# Recognizing an acidic helical surface: a nanobody against a Vibrio HMA domain-containing protein

The site on this Vibrio HMA domain-containing protein posed a mixed chemical problem. Its helices displayed leucine, isoleucine and methionine among many carboxylates, so covering the nonpolar surface meant approaching charges that are costly to strip of water.

Target sequence: MNLCSCTIVLKNNHTMTFDNVEQTLGIIDEHGVNNIDNITIATSDGKNTLSYNNLSIEESIESLMSL

Starting nanobody: QVQLQESGGGLVQPGGSLRLSCAASGFTISESFTYWVRQAPEKGLEWVSTIMSKDGGTYYKDSVKGRFTVSRDNAKNTLYLQMNSLKPEDAAQYYCAKLGYYYDSSGNLIENERYRGQGTQVTVSS

A model of the two together, with the target as the first chain:
């Protein structure tokens, strides 16, 4: 599985989208979990794109670390 | 220069415990995204646990939740992994790692890197 995109919505409604795992983790760490409203992750296995909505922040971090 | 040095590995029986240490130099551990990964001979690198820099939040791979605890001692600039109830499947070379990133003069995030040490071996045998 590879990251297609990760969209981070901050609690002030600012939205950021990245296609790099390390960059995404860096932004999450920089802002802090308490300032994040939600995270949407899209991945691909080369054939299909899977989008993960409604993951908890914990689940999102765990998913990104596993890629 | 960034350096990470793991220690504390060894041979234990199933159900045993080990505490891994990761001495850091060239950066401040409490200001960095740091984590543990492991590599077994038949598998690639596998994420184990993370501690976030700012809020100190801890995260774990499902198979180690409740058995492993990541922590840090900021005065010693050292990351720890307490491993309890060890299983044969936990046998691996364990590495501590830090995420590296920076912003250029224009404010763009440039070049993310993962830094890790040489690792320490954990062997679990009955």
């Amino acid at each position: 599985m590879n990251l297609c995109s990760c969209t981070i919505v901050l609690k002030n409604n600012h939205t950021m989208t990245f296609d790099n795992v390390e960059q995404t983790l860096g932004i999450i760490d920089e802002h802090g979990v308490n300032n994040i409203d939600n995270i949407t992750i899209a991945t691909s296995d080369g054939k299909n794109t899977l989008s993960y909505n409604n993951l908890s922040i914990e689940e999102s971090i765990e998913s990104l670390m596993s890629l | 220069q960034v350096q990470l040095q793991e220690s504390g590995g060894g041979l234990v029986q199933p159900g045993g415990s080990l505490r891994l240490s990761c001495a850091a130099s060239g950066f401040t551990i409490s200001e960095s995204f740091t984590y543990w990964v492991r590599q077994a001979p038949e598998k690639g690198l596998e994420w184990v646990s993370t501690i976030m820099s700012k809020d100190g939040g801890t995260y774990y791979k499902d198979s180690v939740k409740g058995r492993f605890t990541v922590s840090r001692d900021n005065a010693k600039n050292t990351l720890y992994l307490q491993m309890n109830s060890l299983k044969p499947e936990d046998a691996a070379q364990y590495y501590c790692a830090k995420l590296g990133y920076y912003y250029d003069s224009s404010g763009n995030l440039i070049e993310n890197e993962r830094y890790r040490g040489q690792g320490t071996q954990v062997t679990v045998s009955s």

All structures and binding effects were computed, not measured. Numbering runs sequentially along each chain, following no antibody scheme, and every replacement was made in the binder.

## 1. Y59E+L99R

The predicted outcome of Y59E+L99R was a loss of binding. In CDR3, R99 formed a salt bridge with target E22 but gave up leucine's contact with target L25. In CDR2, E59 put a carboxylate beside target E58, where tyrosine had packed. Repulsion and lost nonpolar contact may have outweighed the new bridge.

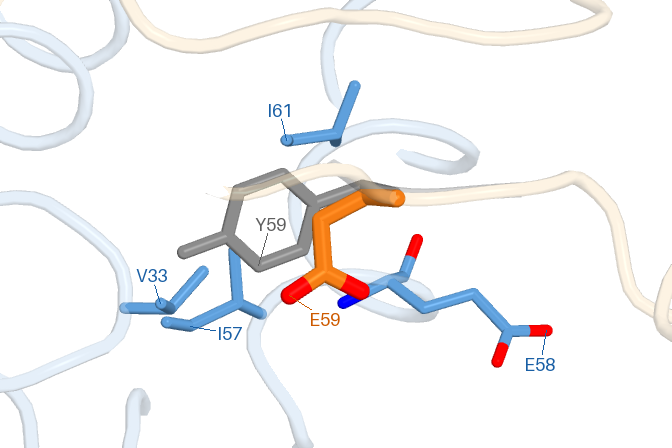
Y59E near target V33, I57, E58 and I61, with the old binder overlaid on the new pose (old side chain gray, new orange, target blue). Dashes in these pictures mark polar contacts in a single prediction; the description keeps to bonds found in a majority of the models.

## 2. F33N+Y101N

With F33N+Y101N, predicted affinity diminished sharply versus the running best. F33 in CDR1 had covered target L25, D29 and M65, whereas asparagine reached only D29. In CDR3, N101 merely grazed target G26, on which tyrosine had rested, and the binder shifted. Small amides probably could not replace the rings' broad surfaces.

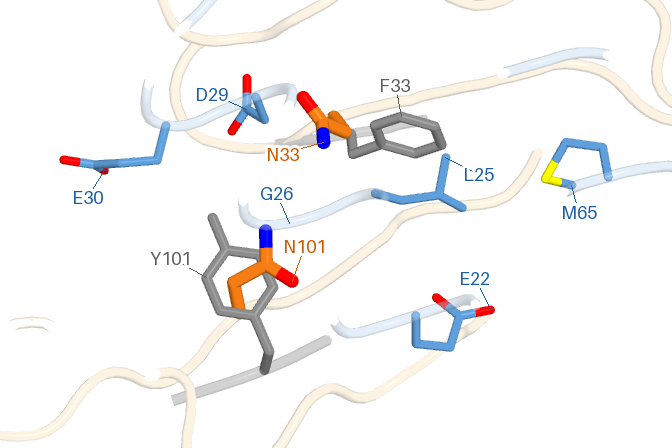
F33N+Y101N with target L25, G26, D29 and M65.

## 3. M52F+N112G

Bearing M52F+N112G, the binder was predicted to bind with about unchanged strength. F52 extended CDR2 packing to target I28 and V33, while G112 in CDR3 surrendered a hydrogen bond to target N20 and packing against E22. The effects may have cancelled, and the starting design remained the running best.

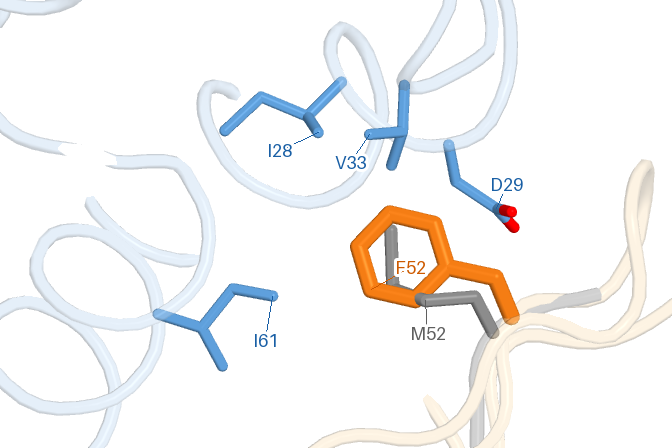
M52F with target I28, D29, V33 and I61.

## 4. L109P+N112G

Candidate L109P+N112G had a modelled affinity similar to the running best and was not kept. In CDR3, proline retained packing against target Q23, adding a backbone hydrogen bond there and contact with target I27. Glycine again lost the bond to target N20.

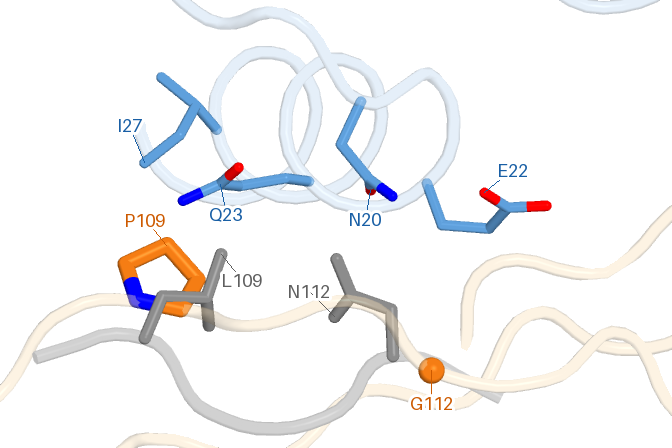
L109P+N112G with target N20, E22, Q23 and I27.

## 5. Y35L+D55L+Y59W

The computed change in binding for Y35L+D55L+Y59W was a large decrease. Y35 in CDR1 had lain against target M65. In CDR2, Y59 had covered target E58 and I61, while D55 only brushed target V33. The candidate could not be placed reliably on the target, leaving the loss unexplained.

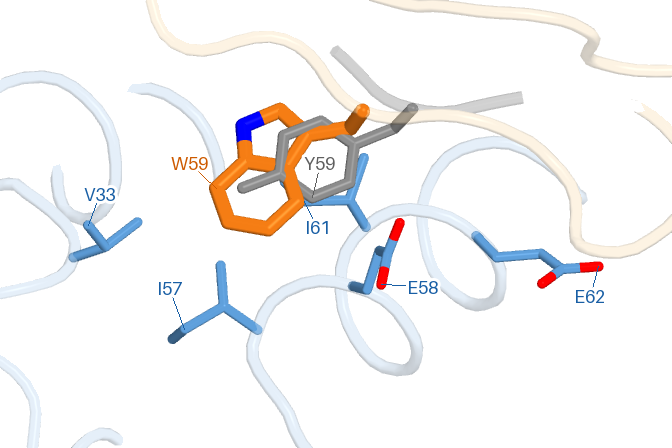
Y59W with target V33, I57, E58, I61 and E62.

## 6. G57P+N112G+E113K

Once G57P+N112G+E113K was made, binding was expected to be better, and this candidate became the running best. P57 in CDR2 made no steady contact, and G112 and K113 in CDR3 only skimmed target E22, so direct contacts explained little. Proline may have stiffened its loop, and the charge reversal may have suited the acidic surface.

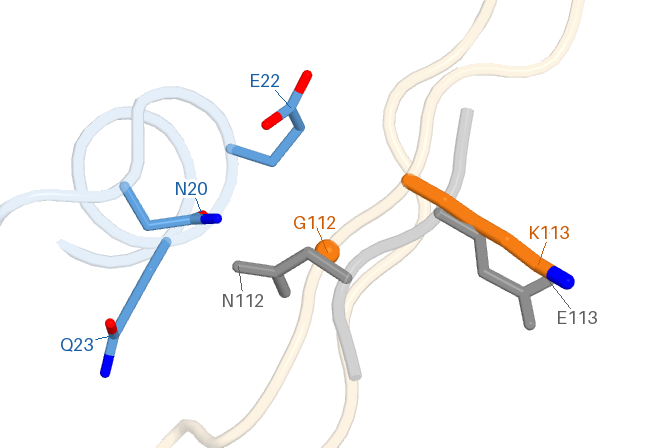
N112G+E113K with target N20, E22 and Q23.

## 7. L99K+L109N

The outcome of L99K+L109N was a predicted loss of binding. K99 kept contact with target E22 but not L25, N109 lost leucine's hold on target Q23 and I27, and the binder moved. As in candidate 1, a cation seemed a poor substitute for L99, although neither candidate isolated that replacement.

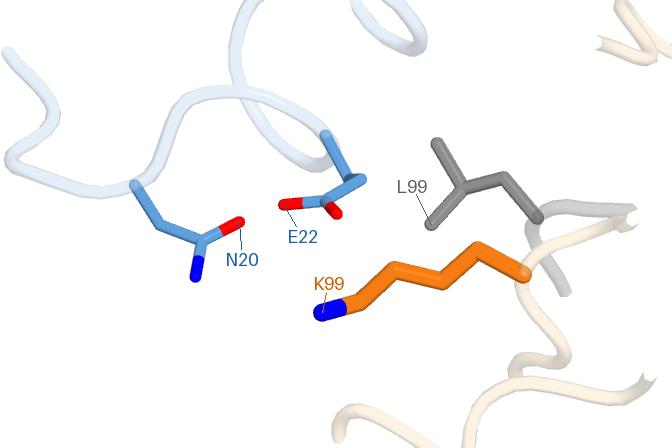
L99K near target N20 and E22, with the old binder overlaid on the new pose.

## 8. Y59T+E111G

With Y59T+E111G, predicted affinity improved over the running best, and both replacements were carried forward. Threonine retained contact with target E58 while releasing I57 and I61. G111 scarcely met the target, but its CDR3 neighbors Y103 and L109 gained packing against target E30. Removing a carboxylate that had no steady partner may have eased repulsion or let the loop settle.

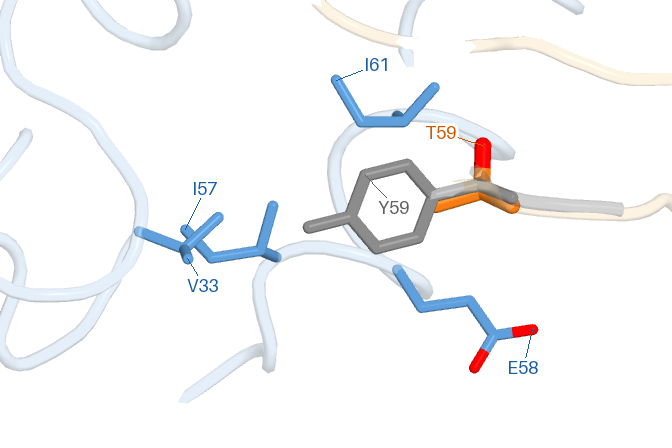
Y59T with target V33, I57, E58 and I61.

## 9. F33Y+L99F+L109T

Bearing F33Y+L99F+L109T, the binder was predicted to bind far less strongly. F99 added contact with target M65, but Y33 lost target L25, I61 and M65, perhaps because its hydroxyl suited that nonpolar patch poorly. T109 kept the backbone hydrogen bond to target Q23 without leucine's packing.

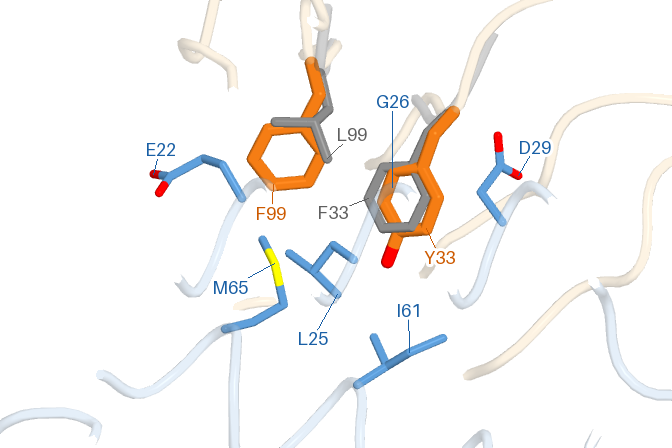
F33Y+L99F with target E22, L25, D29, I61 and M65.

## 10. Y35H+Y101T

Candidate Y35H+Y101T had lower computed affinity than the running best. H35 still met target M65. Y101 had lain across target G26 and hydrogen-bonded to D29, and threonine preserved neither interaction. A helical glycine leaves a shallow hollow that a ring probably fills better than a short, branched side chain.

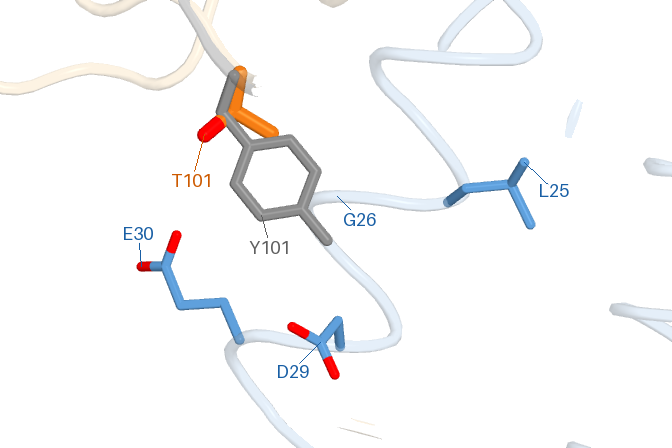
Y101T with target L25, G26, D29 and E30.

## 11. T50I+Y103I+R114P

The modelled change in binding for T50I+Y103I+R114P was a decrease. I50 in CDR2 gained packing against target I61 and M65. In CDR3, however, I103 lost the hydrogen bond to target E30, and P114 the salt bridge to target E22. Extra nonpolar contact apparently did not repay the loss of these carboxylate partners.

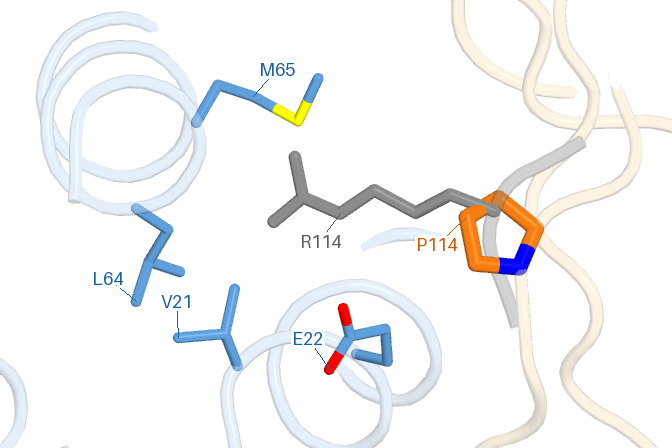
R114P with target V21, E22, L64 and M65.

## 12. I110L+G112E

Once I110L+G112E was made in CDR3, binding was expected to be poorer. Position 110 had little target contact either way. E112 pressed against target E22 and Q23, while binder Y101 lost its contacts with target G26 and D29. An acid beside an acid may have displaced the loop.

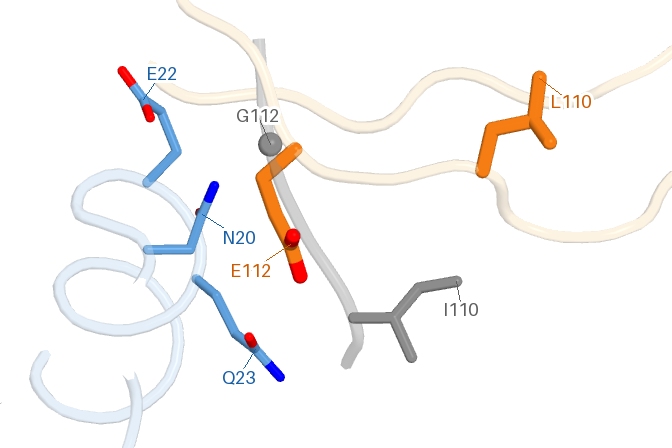
I110L+G112E with target N20, E22 and Q23.

## 13. Y101H+I110H

The computed outcome of Y101H+I110H was a loss of binding. H110, like isoleucine, hardly reached target Q23. H101 still covered target G26 but neither packed against nor hydrogen-bonded to D29, suggesting that the smaller ring lacked tyrosine's reach.

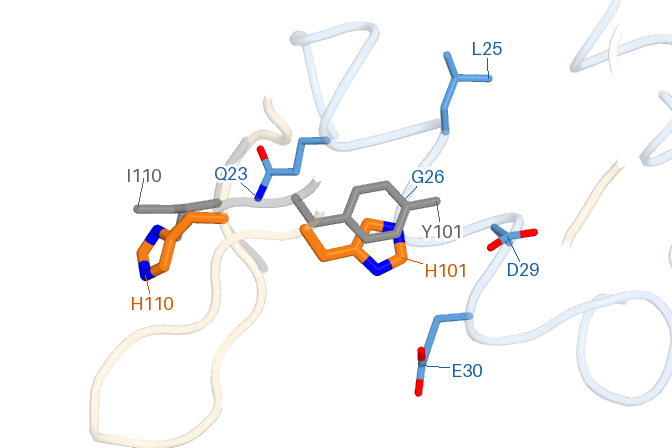
Y101H+I110H with target Q23, G26, D29 and E30.

## 14. M52F+L109K

With M52F+L109K, predicted affinity improved, giving a new running best. F52 kept methionine's contacts with target I28 and D29 and added G32, I57 and I61. K109 preserved the backbone bond to target Q23 and formed a salt bridge with E30. Both broader packing and complementary charge plausibly helped, but their contributions were not separated.

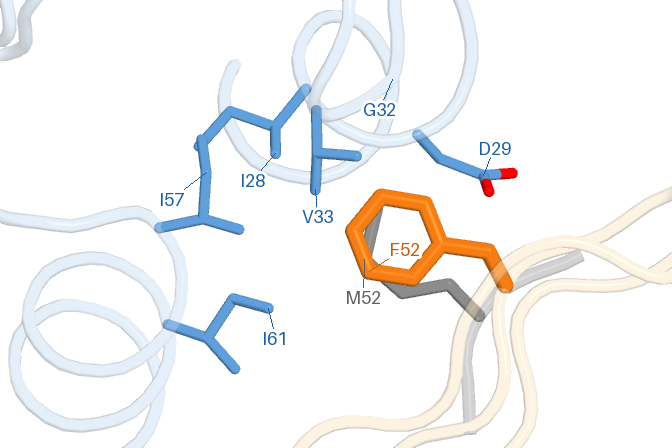
M52F with target I28, D29, G32, I57 and I61.

## 15. Y35H+Y101F+R114L

Bearing Y35H+Y101F+R114L, the binder was predicted to bind much less strongly. H35 and F101 maintained contact with target M65 and G26, respectively. L114 touched target M65 but lost arginine's hydrogen bond to that residue's backbone and its salt bridge with target E22. Echoing candidate 11, this seemed the likeliest cause.

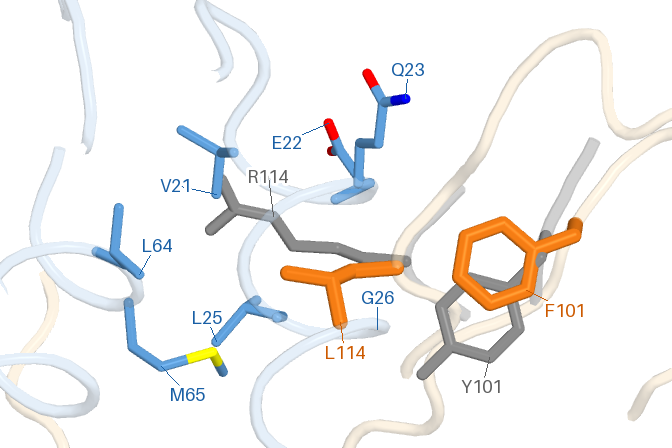
Y101F+R114L with target E22, G26, L64 and M65.

## 16. S53K+T59K+I110L

Candidate S53K+T59K+I110L had far lower modelled affinity than the running best, although its CDR2 lysines formed salt bridges with target E30 and E58. L110 remained peripheral. Serine's side-chain hydrogen bond to target D29 disappeared, as did the backbone bond from binder Y60 to target E58. Bridges from flexible lysines may have been worth less than these close-fitting bonds.

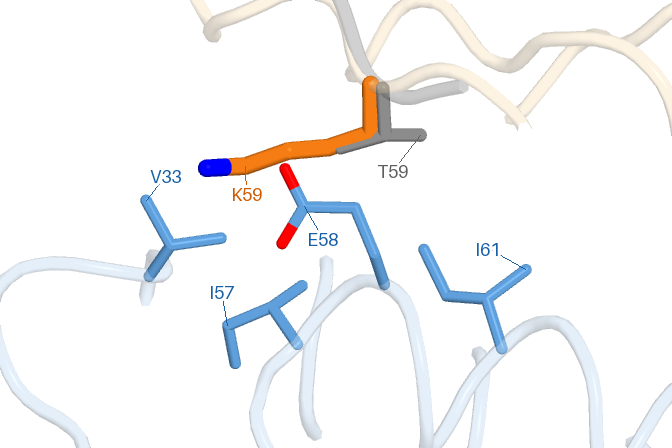
T59K with target V33, I57, E58 and I61.

## 17. T59Y+K109L

The predicted change in binding for T59Y+K109L was negligible, and the running best stood. Restoring tyrosine added packing against target V33 and I57, while leucine exchanged the salt bridge with target E30 for packing. Either the effects offset each other or both positions tolerated both residues.

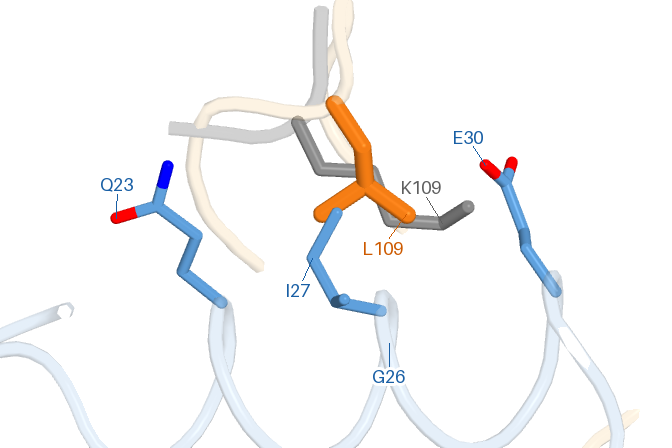
K109L with target Q23, G26, I27 and E30.

## The resulting design and the target's preferences

The best design overall was candidate 14, carrying M52F+G57P+Y59T+L109K+E111G+N112G+E113K. Its interface was confidently modelled, and its predicted binding was far better than that of the starting nanobody.

Final sequence: QVQLQESGGGLVQPGGSLRLSCAASGFTISESFTYWVRQAPEKGLEWVSTIFSKDGPTTYKDSVKGRFTVSRDNAKNTLYLQMNSLKPEDAAQYYCAKLGYYYDSSGNKIGGKRYRGQGTQVTVSS

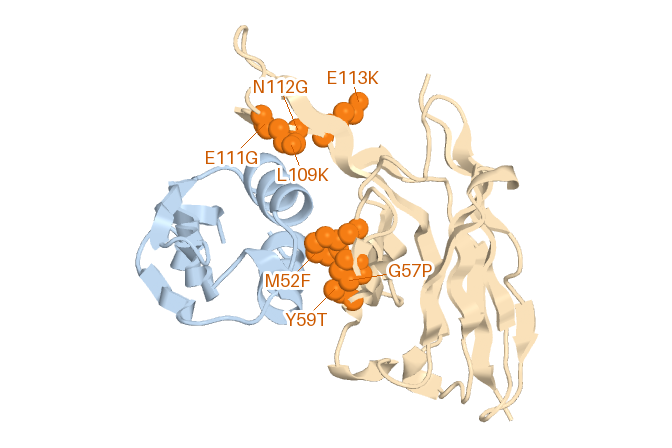
The final complex, with the target pale blue, the binder pale orange and side chains that differ from the start as orange spheres.

The predictions favored a nonpolar core, with binder F33, Y35 and framework W47 around target M65, F52 against target I28, I57 and I61, and L99 against target L25. Tyrosine was preferred at binder position 101, over target G26. Around this core, they favored well-placed partners for the target's acids: the small hydroxyl of S53 for D29 and the guanidinium of R114 for E22. Binder position 109 accommodated lysine or leucine, and position 59 threonine or tyrosine.

Because replacements came in groups, these individual preferences remained inferences. Overall, the predictions favored removing acids from binder positions 111 and 113 and avoiding new ones at 59 and 112. They disfavored shrinking the core aromatics, and favored added positive charge only where it spared L99's packing and S53's hydrogen bond.